The target is a putative bacterial toxin-antitoxin system toxin component of the PIN family, possibly a single domain of it.

Target sequence: MPRVVLDVNVLVSSLINPQGSTGQIQGAWRRDEISVITSNAIINKTEDVLRRPHIFALFPSTRAEARIQGLLALLRNQTILTPHALNLMVIEDDPEDDTIIIAAVEGNADCIVSGDRHLKNLKSYRGIPILSPAEFLAQYKIESPNIHDS

Starting minibinder: MKTREEVIEEAKKLAEKMKEAVKGVEEESNDEELIKFIRELFLSMMYDVAEENGFDKYEVVKEVIDYFNQ

Co-folded model of the target and the binder:
């Protein structure tokens, strides 16, 4: 079971586009196929973003509140929580990406999943690879919930 | 697997949604950090659509950008 840090963009995208790669990753998480590492810094940022009216309006469901609460419950109850105690500056002019890297280092992550150009350009940090959602699904052979038959 | 044409159309729809959301934030508060987050979020989603279907994500996004710059 891979130990994974999910970027805020991946978490938010999983609610906006549940049929895409990030939605498939959330499905694997709900099935206990991956172990998600996070911190209160990541959880609080995710909730803050999801509550912004122009982000909230992007959700495809009239039950947007329930979907947000479901994700927050996963983050609070089905993760390995890290203290966010390290003081690192890794990404030039983007300290919020440093939050993702700190959780990965503190939690001994096997990888970080991010579509962010800055994190992806780094490719790895302290031996922790940074993968796109599609790369992660392919490398760990996580299958779409909608593709169970040949 | 979607065709390249279907992927381009999906990415164009994502770019239009991004433009609407950015415009809404600009008009309400001009919150530059939220605008940056929205742009990065939708760029990431366009990359995902391309990669999921086996296309070069940078070429897909470039084509979408070129379309909106015509």
């Amino acid at each position: 079971m891979p130990r994974v840090v999910l970027d805020v963009n991946v978490l938010v995208s999983s609610l906006i586009n549940p049929q895409g790669s990030t939605g498939q990753i959330q499905g694997a998480w709900r099935r206990d196929e991956i172990s998600v590492i996070t911190s209160n810094a990541i959880i609080n940022k995710t909730e803050d973003v999801l509550r912004r009216p122009h982000i909230f309006a992007l959700f495809p469901s009239t039950r947007a509140e329930a979907r947000i609460q479901g994700l927050l419950a996963l983050l609070r109850n089905q993760t390995i929580l890290t203290p966010h105690a390290l003081n690192l500056m890794v990404i030039e002019d983007d300290p919020e990406d440093d939050t993702i890297i700190i959780a990965a280092v503190e939690g001994n992550a096997d990888c970080i999943v991010s579509g962010d150009r800055h994190l992806k350009n780094l490719k790895s940090y302290r031996g922790i690879p940074i993968l796109s959602p599609a790369e992660f699904l392919a490398q760990y052979k996580i299958e779409s919930p909608n593709i169970h038959d040949s | 697997m979607k065709t390249r044409e279907e992927v381009i159309e999906e990415a164009k729809k994502l770019a239009e949604k991004m433009k609407e959301a950015v415009k809404g934030v600009e008009e309400e508060s001009n919150d530059e950090e939220l605008i940056k987050f929205i742009r990065e979020l939708f760029l990431s989603m366009m990359y995902d659509v391309a990669e999921e279907n086996g296309f070069d994500k940078y070429e897909v996004v470039k084509e979408v950008i070129d379309y909106f710059n015509q």

All structures and outcomes here are computed by structure prediction, and none is measured in an assay.

## Round 1

The binder receives Met45Trp, Tyr47Asp and Glu52Met. Met45 rests on target Ser13 and Ile16, Tyr47 grazes Gly115, and Glu52 hydrogen-bonds to Ser21. In this variant, predicted binding is stronger than in the starting design, making it the current lead.

Trp45 lies against target Ile16 and Asn17, and Met52 against Ser21, which binder Asp48 now hydrogen-bonds. Asp47 forms salt bridges with target Arg117 and Lys120, a charge match that plausibly contributes.

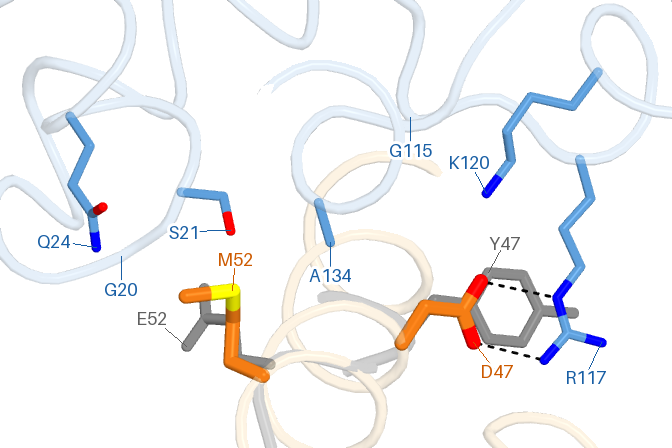
Glu52Met and Tyr47Asp near target Ser21, Arg117 and Lys120, with old side chains gray, new ones orange and target residues blue. Only one of the repeated predictions is pictured each time, with dashes for its possible hydrogen bonds; some don't hold up in repeat predictions, and the text doesn't count them.

## Round 2

Ala21Asp, Trp45Phe and Met52Ile alter a light contact with target His54 and the packing against Ile16, Asn17 and Ser21. We'd expect binding to be much weaker than the current lead's. No reliable complex emerges, leaving the cause unclear.

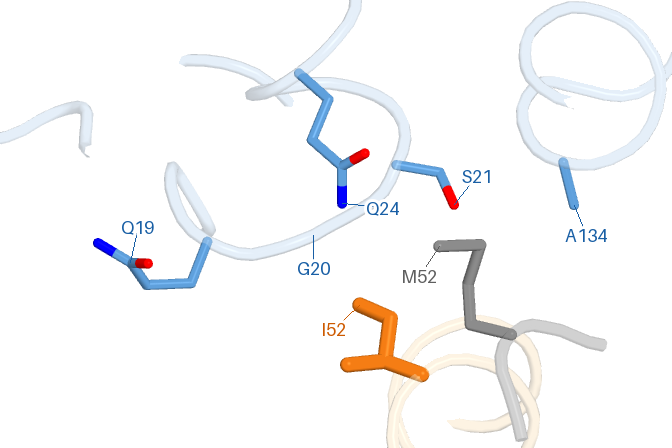
Met52Ile near target Gly20, Ser21 and Gln24.

## Round 3

Val25Leu, Glu40His and Asp48Tyr replace residues that respectively touch target His54, face the like charges of Asp94 and Asp116, and hydrogen-bond to Ser21. Together they likely disfavor complex formation strongly. The binder's position becomes uncertain, perhaps because tyrosine cannot reproduce aspartate's compact hydrogen bonding.

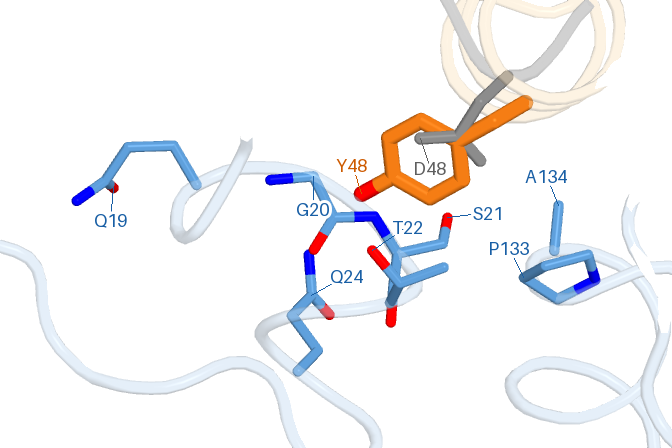
Asp48Tyr, laid onto the earlier pose, near target Ser21 and Pro133.

## Round 4

The changes are Ala21Gly, Glu33Arg and Glu40Arg. Binder Ala21 brushes target His54, while Glu33 sits near Glu96, and Glu40 near Asp94 and Asp116. With these changes, the target is predicted to find the binder a looser partner.

Arg40 forms salt bridges with target Asp94 and Asp97, but Arg33 hardly reaches Glu96, and binder Ser44 loses its hydrogen bond to Gly115. Glycine may also destabilize the first helix, offsetting the better charge pairing.

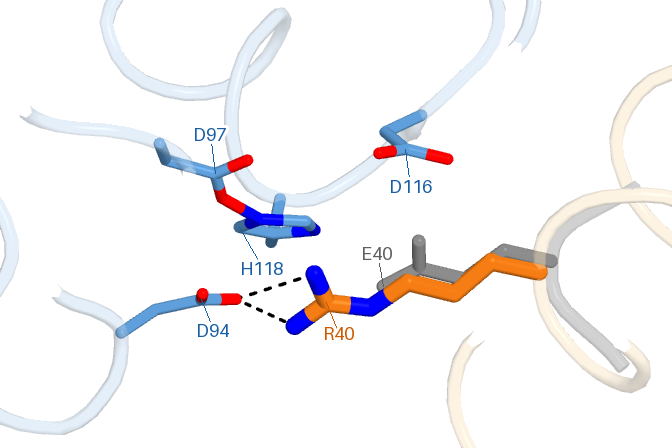
Glu40Arg among target Asp94, Asp97, Asp116 and His118.

## Round 5

Phe37Val, Phe42Val and Leu43Gln act on the second helix. Phe37 nestles among target Val8, Asn9, Val12, Val49 and Ile55, while Phe42 meets Leu58 and Leu43 meets Arg117. Modelled binding is far weaker than in the current lead.

Val37 and Gln43 keep only glancing contacts, and Val42 has no lasting partner. Valine is probably too short to fill the hydrophobic space the rings occupied.

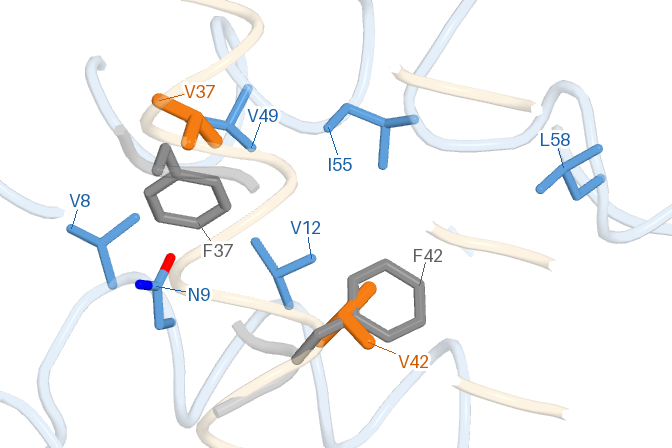
Phe37Val and Phe42Val beside target Val12, Val49, Ile55 and Leu58.

## Round 6

Glu33Arg and Glu40Gly replace acids near target Glu96, Asp94 and Asp116, and Leu41Val shortens a residue lying on Val12 and Ser13. We'd expect much weaker binding than the current lead's.

Arg33 pairs with target Glu96, but Gly40 makes no consistent contact and Val41 packs only against Asn9. Lost packing and two adjacent poor helix formers may outweigh the new salt bridge.

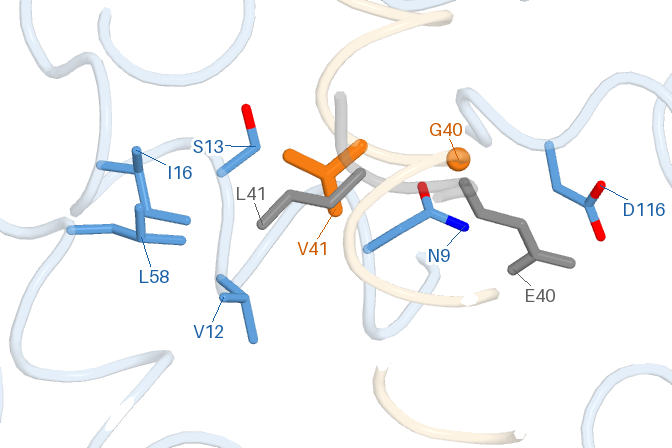
Leu41Val and Glu40Gly near target Asn9, Val12, Ser13 and Asp116.

## Round 7

Leu34Pro, Ile38Asp and Asp47His affect packing on target Arg52 and Ile55 and the salt bridges to Arg117 and Lys120. The combination likely disfavors complex formation heavily. The model cannot place the binder with confidence. Proline can disrupt a helix, aspartate suits a hydrophobic contact poorly, and histidine removes the negative charge, so each is suspect.

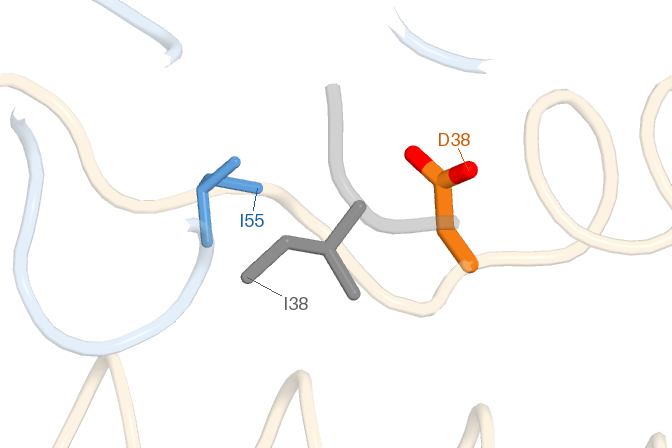
Ile38Asp, laid onto the earlier pose, beside target Ile55.

## Round 8

This round makes Glu33Ile, Leu34Phe and Val61Lys. Glu33 is near target Glu96, Leu34 leans on Arg52 and Ile55, and Val61 skims Arg117. The target is expected to find this variant a looser partner.

Phe34 keeps leucine's contacts, while Ile33 has no regular partner. Lys61 brings positive charge near target Arg117, and binder Leu43 loses its packing there, suggesting a cost from repulsion.

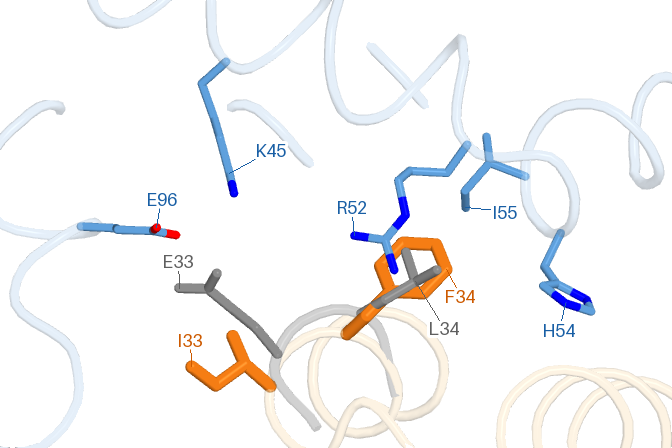
Leu34Phe and Glu33Ile near target Arg52, Ile55 and Glu96.

## Round 9

Phe37Tyr, Asp48Asn and Lys57Tyr alter the ring beside target Val12 and Val49, the hydrogen-bond partner of Ser21, and a like charge near Lys120. Predicted binding is far weaker than in the current lead. No dependable binding mode is found. The first two changes look conservative, but burying a hydroxyl or neutralizing a hydrogen-bond acceptor could be costly.

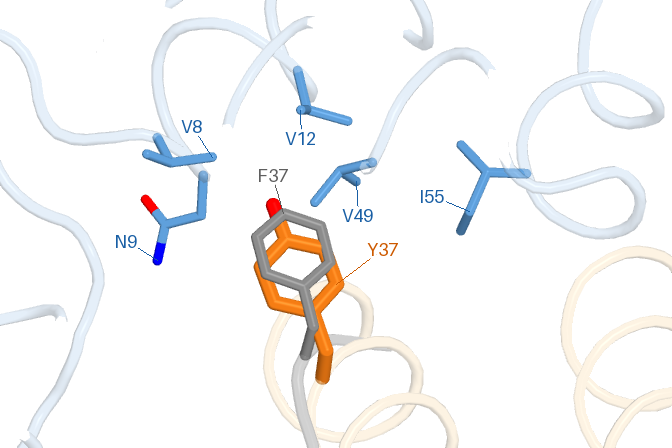
Phe37Tyr among target Val8, Val12, Val49 and Ile55.

## Round 10

Leu41Phe and Asp48Lys replace the residue packed on target Val12 and Ser13 and the one hydrogen-bonded to Ser21. We'd expect binding to fall well below the current lead's.

The binder docks differently, with Phe41 on target Ile16 and Asn17 and Lys48 on Gln19. The shift suggests that the original arrangement cannot accommodate one or both larger residues.

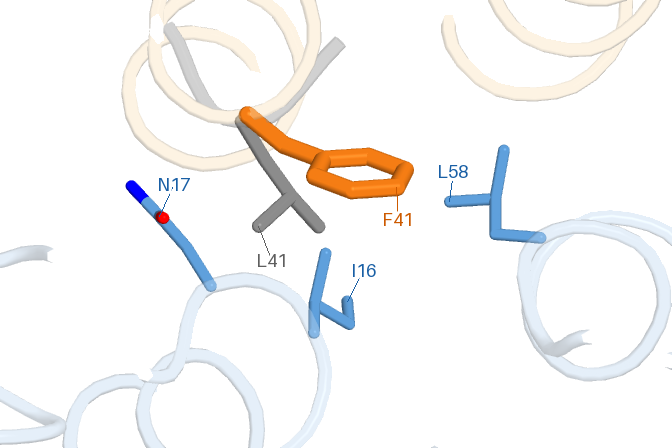
Leu41Phe near target Ile16, Asn17 and Leu58, with the old binder laid onto the new pose.

## Round 11

The changes are Ile38Trp, Leu41Ile and Glu51Ser. Ile38 contacts target Ile55, Leu41 contacts Val12 and Ser13, and Glu51 hydrogen-bonds to Ser132 beside Ala134 and Glu135. The set likely works strongly against complex formation. The predicted docking is unreliable, so crowding by tryptophan is only one possible explanation.

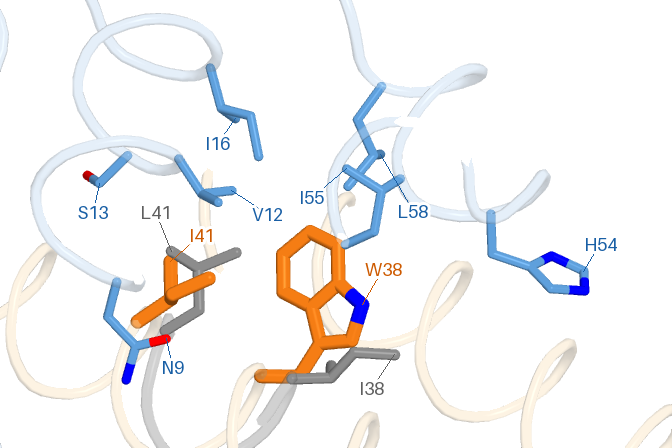
Leu41Ile and Ile38Trp near target Val12, Ser13 and Ile55.

## Round 12

Phe42Met, Ser44Gln and Asp48Phe alter packing on target Leu58 and hydrogen bonds to Gly115 and Ser21. The target should, by prediction, find this a far looser partner. The complex has no well-defined arrangement, possibly because binder positions 44 and 48 leave little room for larger residues.

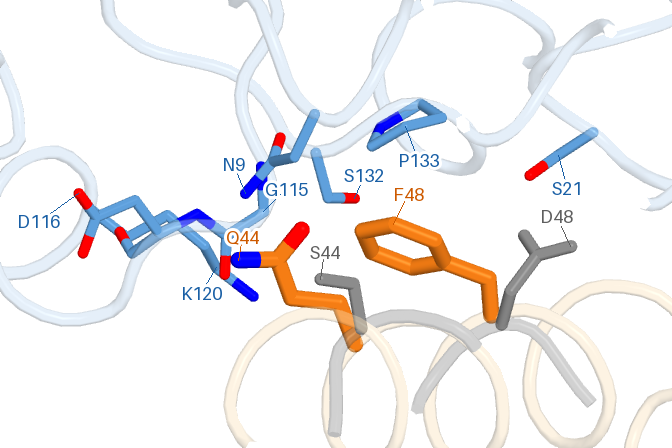
Asp48Phe and Ser44Gln near target Ser21 and Gly115.

## Round 13

Glu33Ala and Lys57Asn remove like charges near target Glu96 and Lys120, while Leu34His replaces a contact with Arg52 and Ile55. Computed binding is weaker than in the current lead.

Ala33 and Asn57 make little or no contact. His34 hydrogen-bonds to target Arg52, but both it and binder Ile38 lose their packing on Ile55. The polar bond apparently fails to repay that hydrophobic loss.

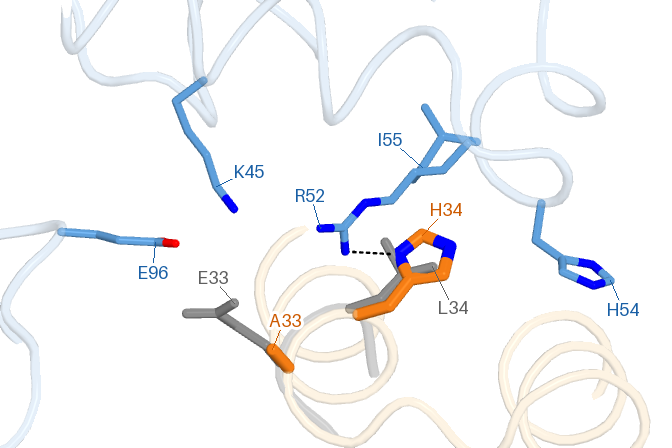
Leu34His and Glu33Ala near target Arg52, Ile55 and Glu96.

## Round 14

Phe37Asn replaces the ring among target Val8, Val12, Val49 and Ile55, and Lys57Ile removes a positive charge near Lys120. We'd expect far weaker binding than the current lead's. The model settles on no convincing placement. A small polar amide probably cannot fill this hydrophobic site, consistent with the earlier Phe37 variants.

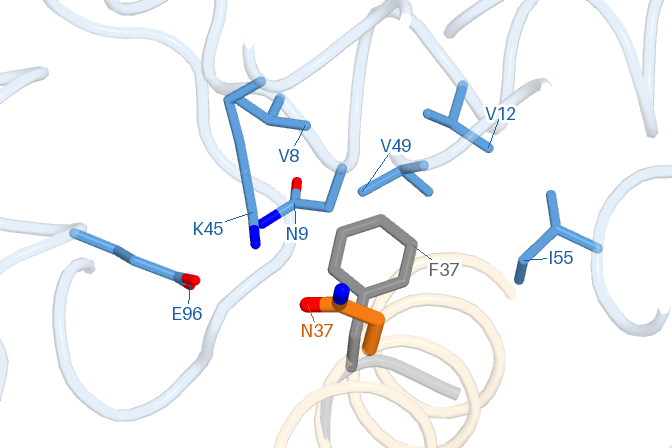
Phe37Asn, laid onto the earlier pose, near target Val8, Val12, Val49 and Ile55.

## Round 15

Glu40Lys reverses the charge facing target Asp94 and Asp116, and Trp45Met restores the starting residue in place of the ring on Ile16 and Asn17. The pair likely favors complex formation, and this variant becomes the current lead.

Lys40 forms salt bridges with both target aspartates, although binder Lys36 loses its bridge to Asp94. Met45 rests on target Ser13 and Ile16. Turning repulsion into attraction is a plausible benefit, though round 4 shows that a positive residue here does not guarantee a gain.

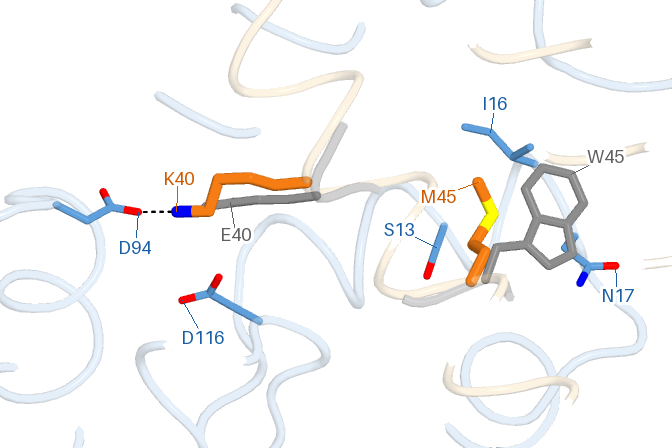
Trp45Met and Glu40Lys near target Ser13, Ile16, Asp94 and Asp116.

## Round 16

The changes are Glu28Asp, Met45Trp and Lys57Pro. Glu28 hydrogen-bonds to target His54, Met45 touches Ser13 and Ile16, and Lys57 lies near Lys120. The target is predicted to find this variant a tighter partner, so it becomes the current lead.

Asp28 keeps its hydrogen bond and also packs against target His54. Trp45 spans target Ser13, Ile16 and Asn17 and hydrogen-bonds to Ser13. The Pro57 backbone bonds to target Arg117, while binder Ser44 and Tyr58 gain hydrogen bonds to Asn9 and Asn121. Closer packing and reduced repulsion may both help, but the contributions cannot be separated.

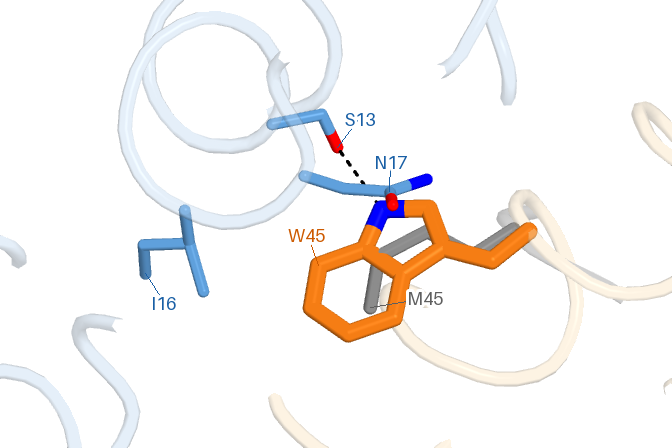
Met45Trp against target Ser13, Ile16 and Asn17.

## Round 17

Phe42Arg replaces the ring on target Leu58. Glu51Arg reverses an acid that pairs with target Lys120 and hydrogen-bonds to Ser132, close to Glu135. Predicted binding is much weaker than in the current lead.

Arg42 finds no stable contact. Arg51 gains a salt bridge to target Glu135, but loses Ser132 and faces the like charge of Lys120. This exchange, together with the missing hydrophobic ring, probably accounts for the decline.

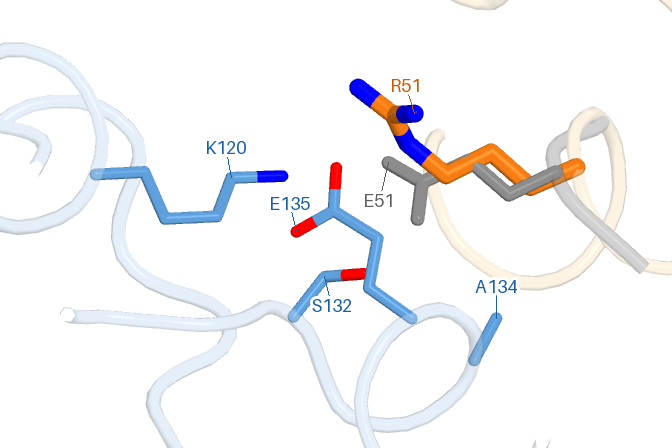
Glu51Arg among target Lys120, Ser132, Ala134 and Glu135.

## Round 18

Leu34Met, Leu41Met and Glu51His alter packing on target Arg52, Ile55, Val12 and Ser13, along with the polar links to Lys120 and Ser132. We'd expect binding to be far weaker than the current lead's.

Met34 preserves its contacts, but Met41 leaves target Val12 and lies on Asn9, Ser13 and Ile16. His51 packs against target Ala134 and Glu135 without either polar link. Those losses and the shifted packing are likely causes.

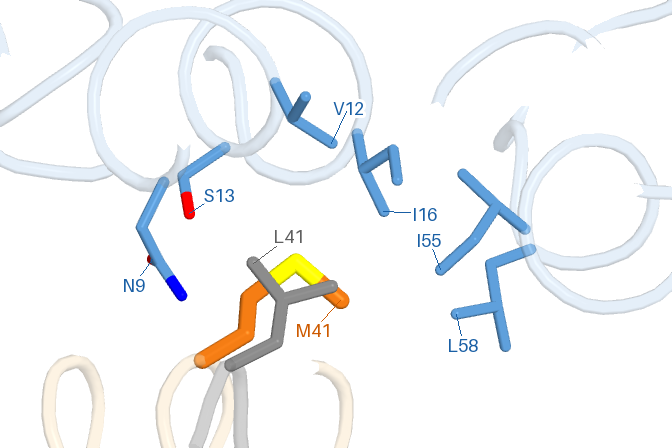
Leu41Met near target Asn9, Val12, Ser13 and Ile16.

## What the predictions favor

The best design comes from round 16 and carries Glu28Asp, Glu40Lys, Met45Trp, Tyr47Asp, Glu52Met and Lys57Pro. Its interface is confidently modelled, and its predicted binding is far stronger than the starting design's.

Final sequence: MKTREEVIEEAKKLAEKMKEAVKGVEEDSNDEELIKFIRKLFLSWMDDVAEMNGFDPYEVVKEVIDYFNQ

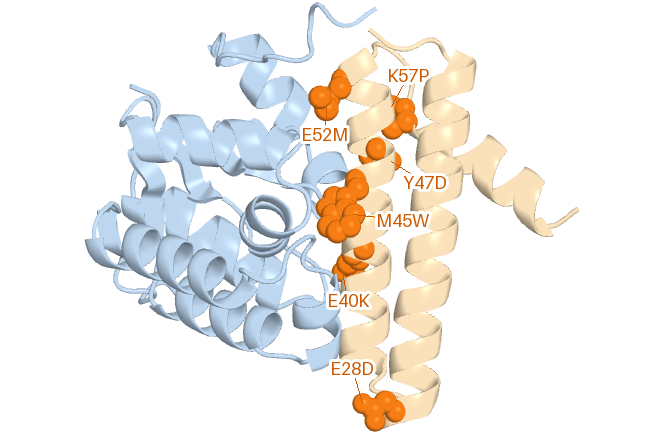
The final complex, with the target pale blue, the binder pale orange and side chains that differ from the start as orange spheres.

Every round combines changes, so preferences at single positions are inferences. The predictions favor a hydrophobic face on the binder's second helix: Phe37 among target Val8, Val12, Val49 and Ile55, Leu34 and Ile38 on Ile55, Leu41 on Val12, and Phe42 on Leu58. At binder position 45, tryptophan and methionine both appear in improved designs, resting on target Ile16.

Around this face, the predictions favor matched polar groups. Binder Lys40 meets target Asp116, while Asp47 and Glu51 serve the basic patch of Arg117 and Lys120. Short binder residues supply hydrogen bonds: Asp48 to target Ser21, Ser44 to Asn9, and Asp28 to His54.

The modelled results argue against shrinking Phe37 or making it polar, reshaping Leu41, putting polar residues in the hydrophobic face, replacing Asp48 or Glu51, and adding positive charge near target Arg117 and Lys120. They also caution against trading hydrophobic packing for a new salt bridge or hydrogen bond.